The target is a type II toxin-antitoxin system antitoxin SocA domain-containing protein from Halobacteria.

Target sequence: MNVKRLLPLSLLYEADNHQVQGRTRMQKLVFLAQKRLNDEGLRPYRYIAYDYGPFSKDLLDALEEYDEEGLIDRRIERTWDGSEKYIYQLTGEGKQNFERNLRESPDAEEIEQIRATSSEVIGGFNKMSISKLLDYVYNEYPDYAENSVLS

Starting binder: SERRRYYAEASARIREIRETAPDPRAARDAIRRLYDEIVSSGLYTPEQRDLLLENALNDSIDVYLEEQ

The two are predicted to dock like this:
């Protein structure tokens, strides 16, 4: 397994309450973390330039797989105005799985690099409003802005 | 308040677009234009604009997935 596929679990592990709110926020956090990793290896999440910047279907598929495995819980909350809010929660099983990888995997050194990078990305970006996060990504990665609907 | 009324009105417009658009791409395009109007109006708080932006973000993802 390409251990960089653990990035969503790693980011959730580092996040406050082990939770990330929003599909787009998760997309951008994984994008930023994947870009920061020193990468002569394969990147597991292919990103395209889409309506609101970098977007990866591979990431959505991995999140669905983790949810089916019980490592994360994806839920949809309906707000008072009828809109939907996606919430990604690391489960107790997911937390224990990631901690085991940190201690016992043959790739534990690389997994620790992934965790450390996740800590930096969470600390730097997870508290930003979604509009500020999108602005940051567009300014730093303008090639991904070519199909953007934001002015 | 007046700002709460504007937010409720914008949310209702998004729902109507979703219900009446001929296809998901048309809905996405109309919601895009509505969000630009909302930002330029000055009638909304940054928090309200971000909540409305979440609607546009979700529609964009849903259109992508439906087109696959």

All structures and binding outcomes here are computed, not measured.

## Variant 1

Binder Ser11 hydrogen-bonds to target Asp81, and binder Ile61 rests against target Arg23 and Phe55. What happens with Ser11 to Lys and Ile61 to Gln?

Result: Predicted affinity is far lower, with no reliable pose. A polar amide may suit Phe55 poorly, though Lys11 could also be responsible.

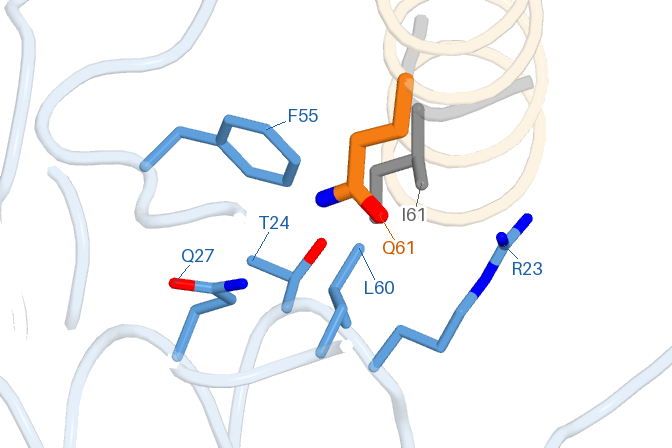
Ile61 to Gln near target Arg23 and Phe55, with the old side chain gray, the new orange and target residues blue. Dashes in these pictures mark polar contacts in a single prediction; the description keeps to bonds found in a majority of the models.

## Variant 2

Binder Asp50 touches target Ile130 and hydrogen-bonds to Ser131. Does Asp50 to Arg help?

Result: It is expected to hurt badly, leaving the placement uncertain. A long cation probably cannot replace a compact hydrogen-bond acceptor here.

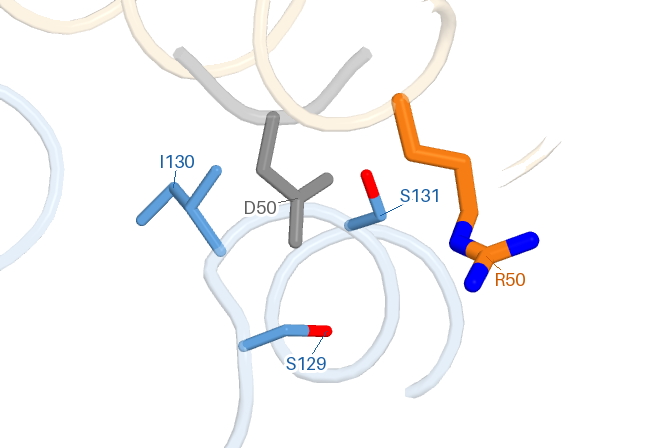
Asp50 to Arg beside target Ser129, Ile130 and Ser131.

## Variant 3

Binder Ile61 contacts target Arg23 and Phe55, while binder Asp62 forms a salt bridge with Arg23. How do Ile61 to Val and Asp62 to Glu fare?

Result: The calculation strongly disfavors them and finds no trustworthy pose. Both preserve chemistry but alter length, so either may spoil a close fit.

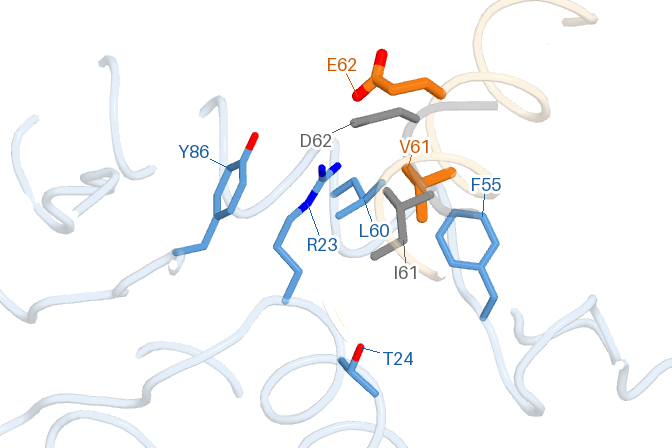
Ile61 to Val and Asp62 to Glu near target Arg23 and Phe55.

## Variant 4

Binder Ser60 touches target Tyr52 and hydrogen-bonds to Asp51 and, through backbone, Tyr50. What does Ser60 to Val do?

Result: It is predicted to be very harmful, with no dependable pose. Valine lacks the hydroxyl, and its branching may crowd the site.

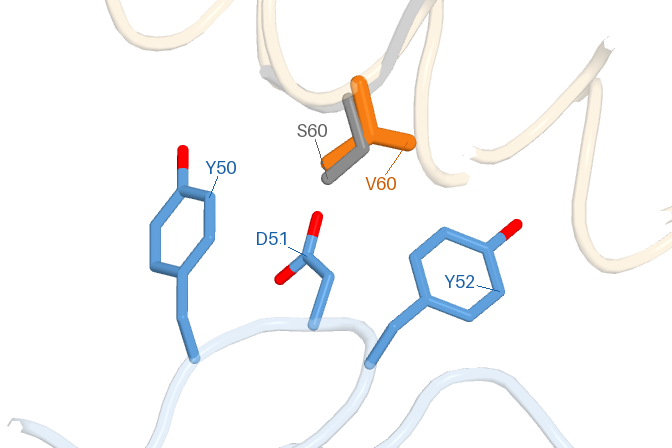
Ser60 to Val beside target Tyr50, Asp51 and Tyr52.

## Variant 5

Binder Leu53 lies against target Ser131, and binder Asp62 pairs with target Arg23. What follows from Leu53 to Val and Asp62 to Ser?

Result: Predicted affinity is much lower, and the docking is unclear. Either shortened side chain may fail to reach its partner.

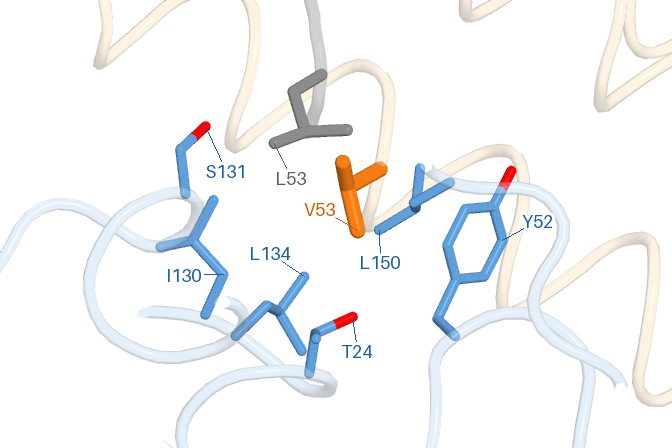
Leu53 to Val near target Ile130, Ser131 and Leu134.

## Variant 6

Binder Ala56, in helix 3, only grazes target Tyr52. How does Ala56 to Leu compare?

Result: The modelled interface improves, and this variant replaces the starting design as the incumbent. Leu56 settles against Tyr52, probably filling space beside the ring. Elsewhere, binder Leu57 gains contact with target Leu134, while binder Ser11 loses its hydrogen bond to target Asp81.

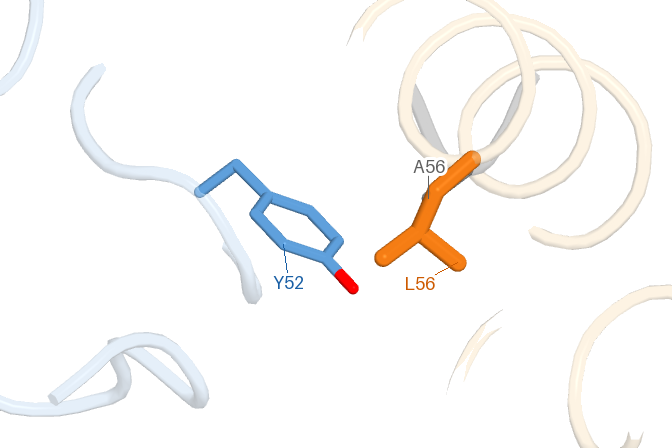
Ala56 to Leu beside target Tyr52.

## Variant 7

Binder Arg18 touches target Gly82 and hydrogen-bonds to Ser83; binder Leu65 meets target Lys57 and Leu60. Do Arg18 to Met and Leu65 to Arg help?

Result: They are expected to hurt greatly, and no credible pose emerges. Methionine gives up the hydrogen bond and Arg65 may repel Lys57, so either could be to blame.

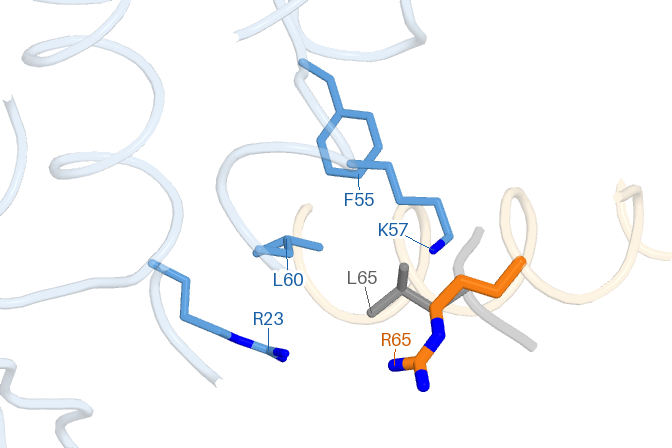
Leu65 to Arg near target Lys57 and Leu60.

## Variant 8

Binder Arg28 now only brushes target Asp51, and binder Leu65 contacts target Lys57 and Leu60. What about Arg28 to Lys with Leu65 to Tyr?

Result: The pair is disfavored by the calculation. Lys28 forms a salt bridge with Asp51 and Tyr65 keeps leucine's partners, so the contacts do not explain the loss.

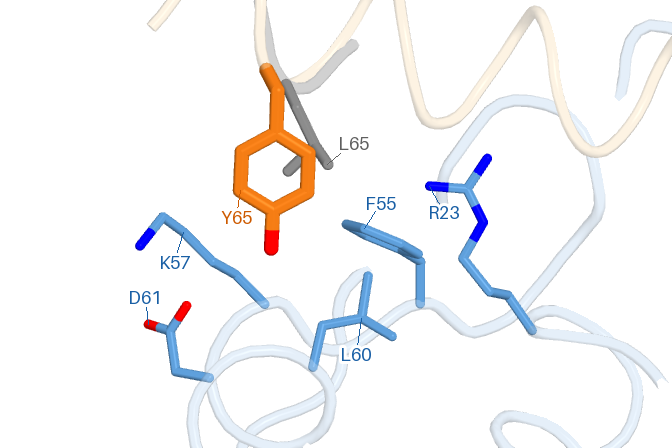
Leu65 to Tyr near target Phe55, Lys57 and Leu60.

## Variant 9

Binder Ala8 hardly reaches target Trp80, while binder Asn55 hydrogen-bonds to target Ser83. How do Ala8 to Lys and Asn55 to Pro fare?

Result: Predicted affinity is far lower, with the binding mode unresolved. Proline plausibly distorts helix 3, although its effect is not separated from lysine's.

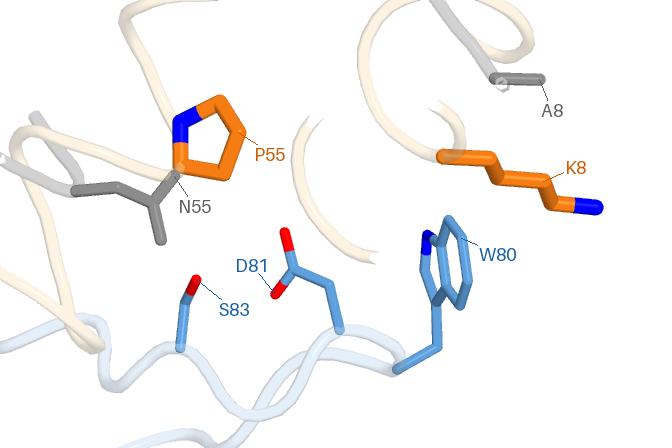
Asn55 to Pro and Ala8 to Lys, overlaid on the earlier design's pose, near target Trp80, Asp81 and Ser83.

## Variant 10

Binder Ala8 skims target Trp80, and binder Leu53 touches target Ser131 and Leu150. What comes of Ala8 to Gly and Leu53 to Gln?

Result: The calculation strongly disfavors them and cannot place the binder reliably. Glycine may loosen helix 1, or glutamine may suit the hydrophobic Leu150 poorly.

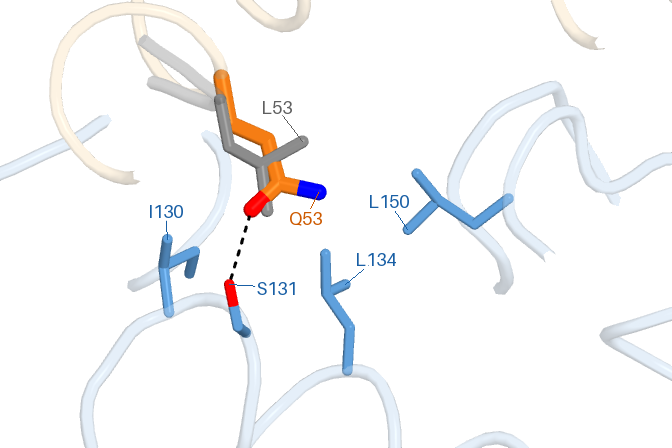
Leu53 to Gln near target Ser131, Leu134 and Leu150.

## Variant 11

Binder Arg32 contacts target Val149, and binder Tyr64 lies against target Ile48, Tyr50 and Phe55. Do Arg32 to Val and Tyr64 to Trp help?

Result: The modelled interface deteriorates sharply. Val32 still reaches Val149, while Trp64 trades Ile48 for Lys57. Binder Arg15 loses target Trp80 and Asp81, suggesting that one or both changes disturb the wider fit.

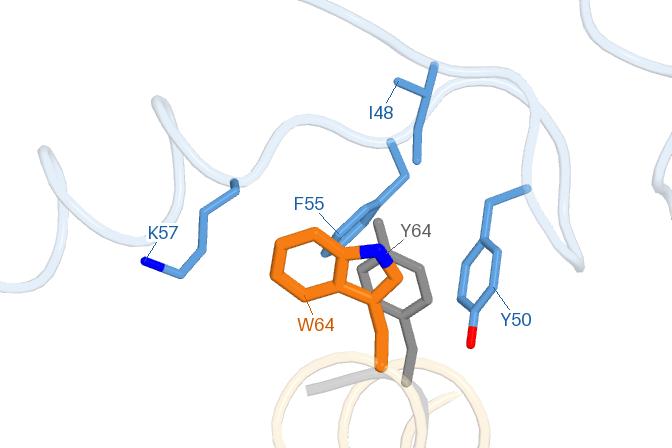
Tyr64 to Trp among target Ile48, Tyr50, Phe55 and Lys57.

## Variant 12

Binder Asp50 hydrogen-bonds to target Ser129 and Ser131, and both it and binder Glu54 touch target Ile130. What happens with Asp50 to Ile and Glu54 to Leu?

Result: They are predicted to be very harmful, yielding no convincing pose. Losing aspartate's hydrogen bonds is a likely cause, consistent with variant 2, though Leu54 may contribute.

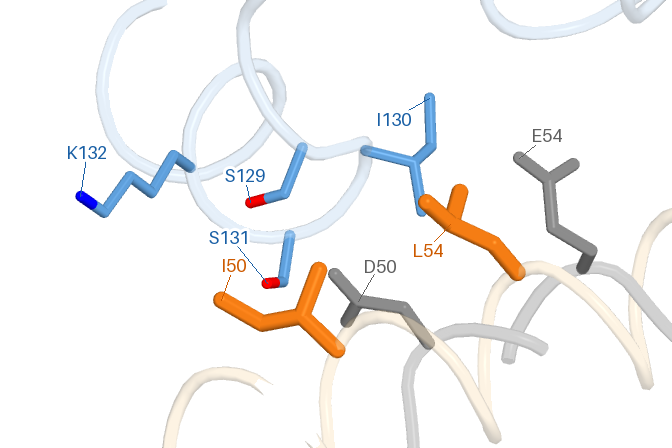
Asp50 to Ile and Glu54 to Leu, overlaid on the earlier design's pose, beside target Ser129, Ile130 and Ser131.

## Variant 13

Binder Ser11 rests on target Trp80, and binder Glu54 on target Ile130. How do Ser11 to Asp and Glu54 to Phe compare?

Result: Predicted affinity is much lower. The binder shifts, with Phe54 meeting target Lys85 and Asp11 scarcely reaching target Asp81 and Gly82. Repulsion from Asp81 or the ring's bulk could explain this.

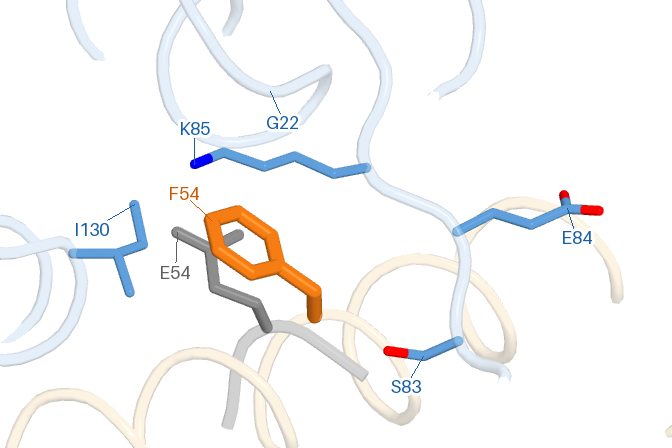
Glu54 to Phe near target Lys85 and Ile130.

## Variant 14

Binder Arg28 brushes target Asp51; binder Asp62 pairs with target Arg23 but sits near the like-charged Glu84. What do Arg28 to Glu and Asp62 to Asn do?

Result: The calculation favors them, and this becomes the incumbent, retaining Leu56. Glu28 touches and hydrogen-bonds to target Tyr52, despite lying near the negative Asp51, which gains a salt bridge with binder Arg25. Asn62 hydrogen-bonds to Arg23, presumably without repelling Glu84. Neither change can be credited alone.

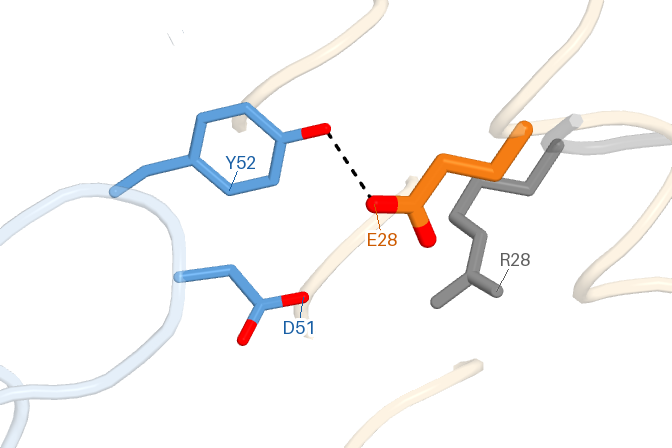
Arg28 to Glu beside target Asp51 and Tyr52.

## Variant 15

Binder Leu65 now rests against target Phe55 and Lys57. Does Leu65 to His help?

Result: It is expected to hurt severely, leaving no reliable pose. Given the arginine and tyrosine variants too, this patch seems to prefer a nonpolar, aliphatic side chain.

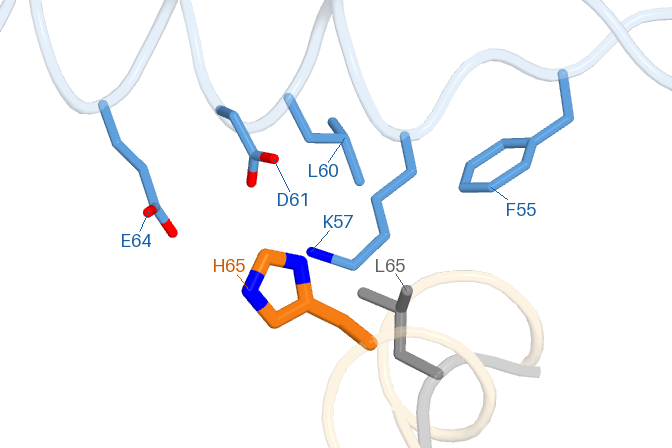
Leu65 to His near target Phe55, Lys57 and Leu60.

## Variant 16

Binder Leu57 contacts target Thr24 and Tyr52; binder Ser60 touches Tyr52 and hydrogen-bonds to target Tyr50. What follows from Leu57 to Val and Ser60 to Ala?

Result: The modelled interface deteriorates greatly. Both keep their partners, with Ala60 bonding to Tyr50 through backbone, but binder Glu28 and Arg32 lose some contact with Tyr52. The missing hydroxyl or reduced bulk may loosen this region.

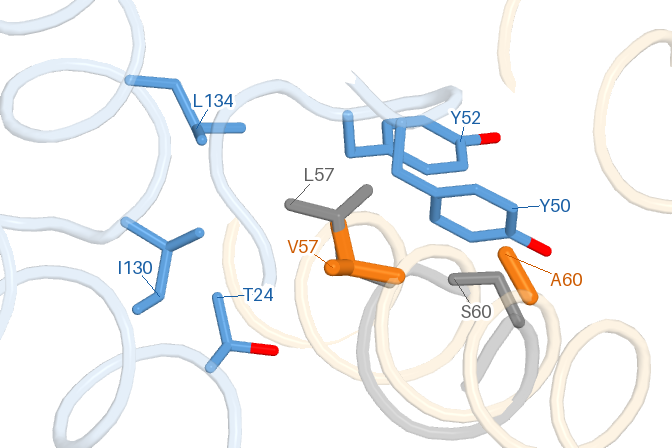
Leu57 to Val and Ser60 to Ala near target Thr24, Tyr50 and Tyr52.

## Variant 17

Binder Asn62 hydrogen-bonds to target Arg23. How does Asn62 to Lys fare?

Result: Predicted affinity is far lower. Lys62 finds no lasting partner, and binder Arg18 loses its hydrogen bonds to target Asp81 and Ser83. Lysine cannot accept Arg23's hydrogen bond and is probably repelled.

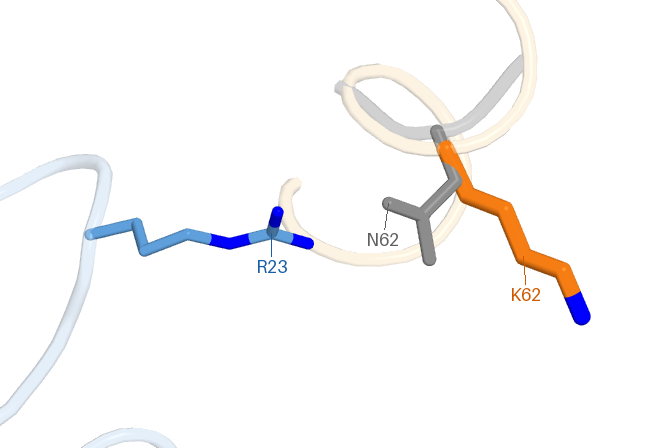
Asn62 to Lys beside target Arg23.

## Variant 18

Binder Glu28 hydrogen-bonds to target Tyr52 near Asp51, and binder Ile61 contacts target Arg23 and Phe55. What about Glu28 to His with Ile61 to Leu?

Result: The pair is strongly disfavored by the calculation. His28 retains the Tyr52 bond, and Leu61 keeps isoleucine's partners while adding a backbone bond to target Tyr50. These contacts leave the drop unexplained, although binder Ile14 and Arg18 lose contacts with target Asp81.

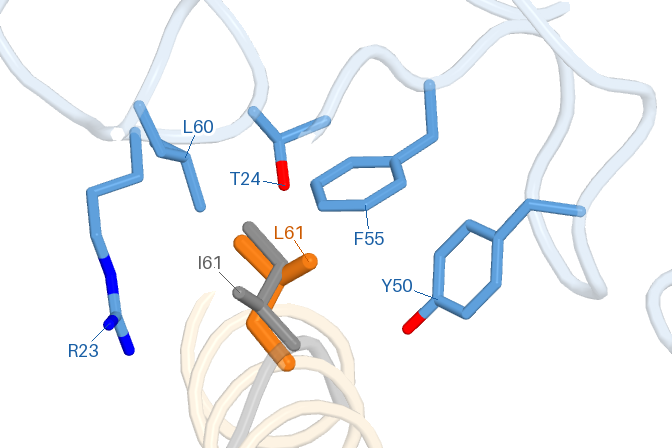
Ile61 to Leu near target Arg23, Tyr50 and Phe55.

## The final design

Variant 14 is the overall best, carrying Arg28 to Glu, Ala56 to Leu and Asp62 to Asn. Its interface is confidently modelled, and its predicted affinity is far higher than the starting binder's.

Final binder: SERRRYYAEASARIREIRETAPDPRAAEDAIRRLYDEIVSSGLYTPEQRDLLLENLLNDSINVYLEEQ

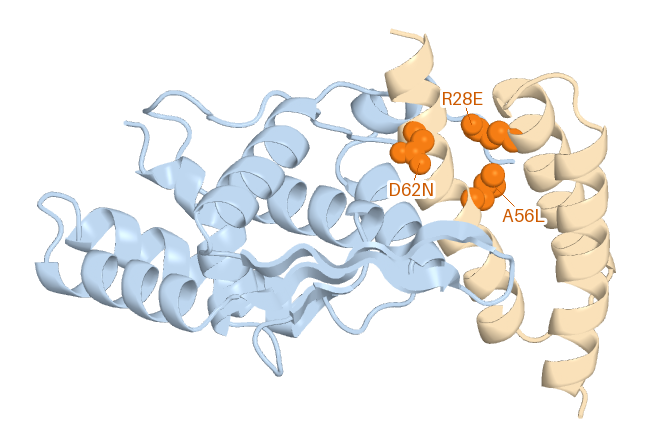
The final complex, with the target pale blue, the binder pale orange and side chains differing from the start as orange spheres.

## What this target wants

Binder helix 3 carries most of the interface. Single changes give the clearest evidence: the predictions favor leucine over alanine at 56 against target Tyr52, Asp50 hydrogen-bonding around target Ser131, a small Ser60 by target Tyr50, and Leu65 against target Phe55 and Lys57. Facing target Arg23, they favor Asn62, a short hydrogen-bond acceptor, over lysine.

Paired changes suggest, less firmly, keeping hydrophobic Leu53, Leu57 and Ile61, aromatic Tyr64, and the Glu28 that accompanies Asn62. In helix 1, binder Ser11, Ile14 and Arg18 help hold the target's Trp80 to Ser83 stretch.

The predictions argue against positive charge at binder positions 50 and 62, valine at 60, polar side chains at 65 and probably proline within helix 3. Even conservative swaps fare poorly in several pairs, so shape appears to matter alongside chemistry.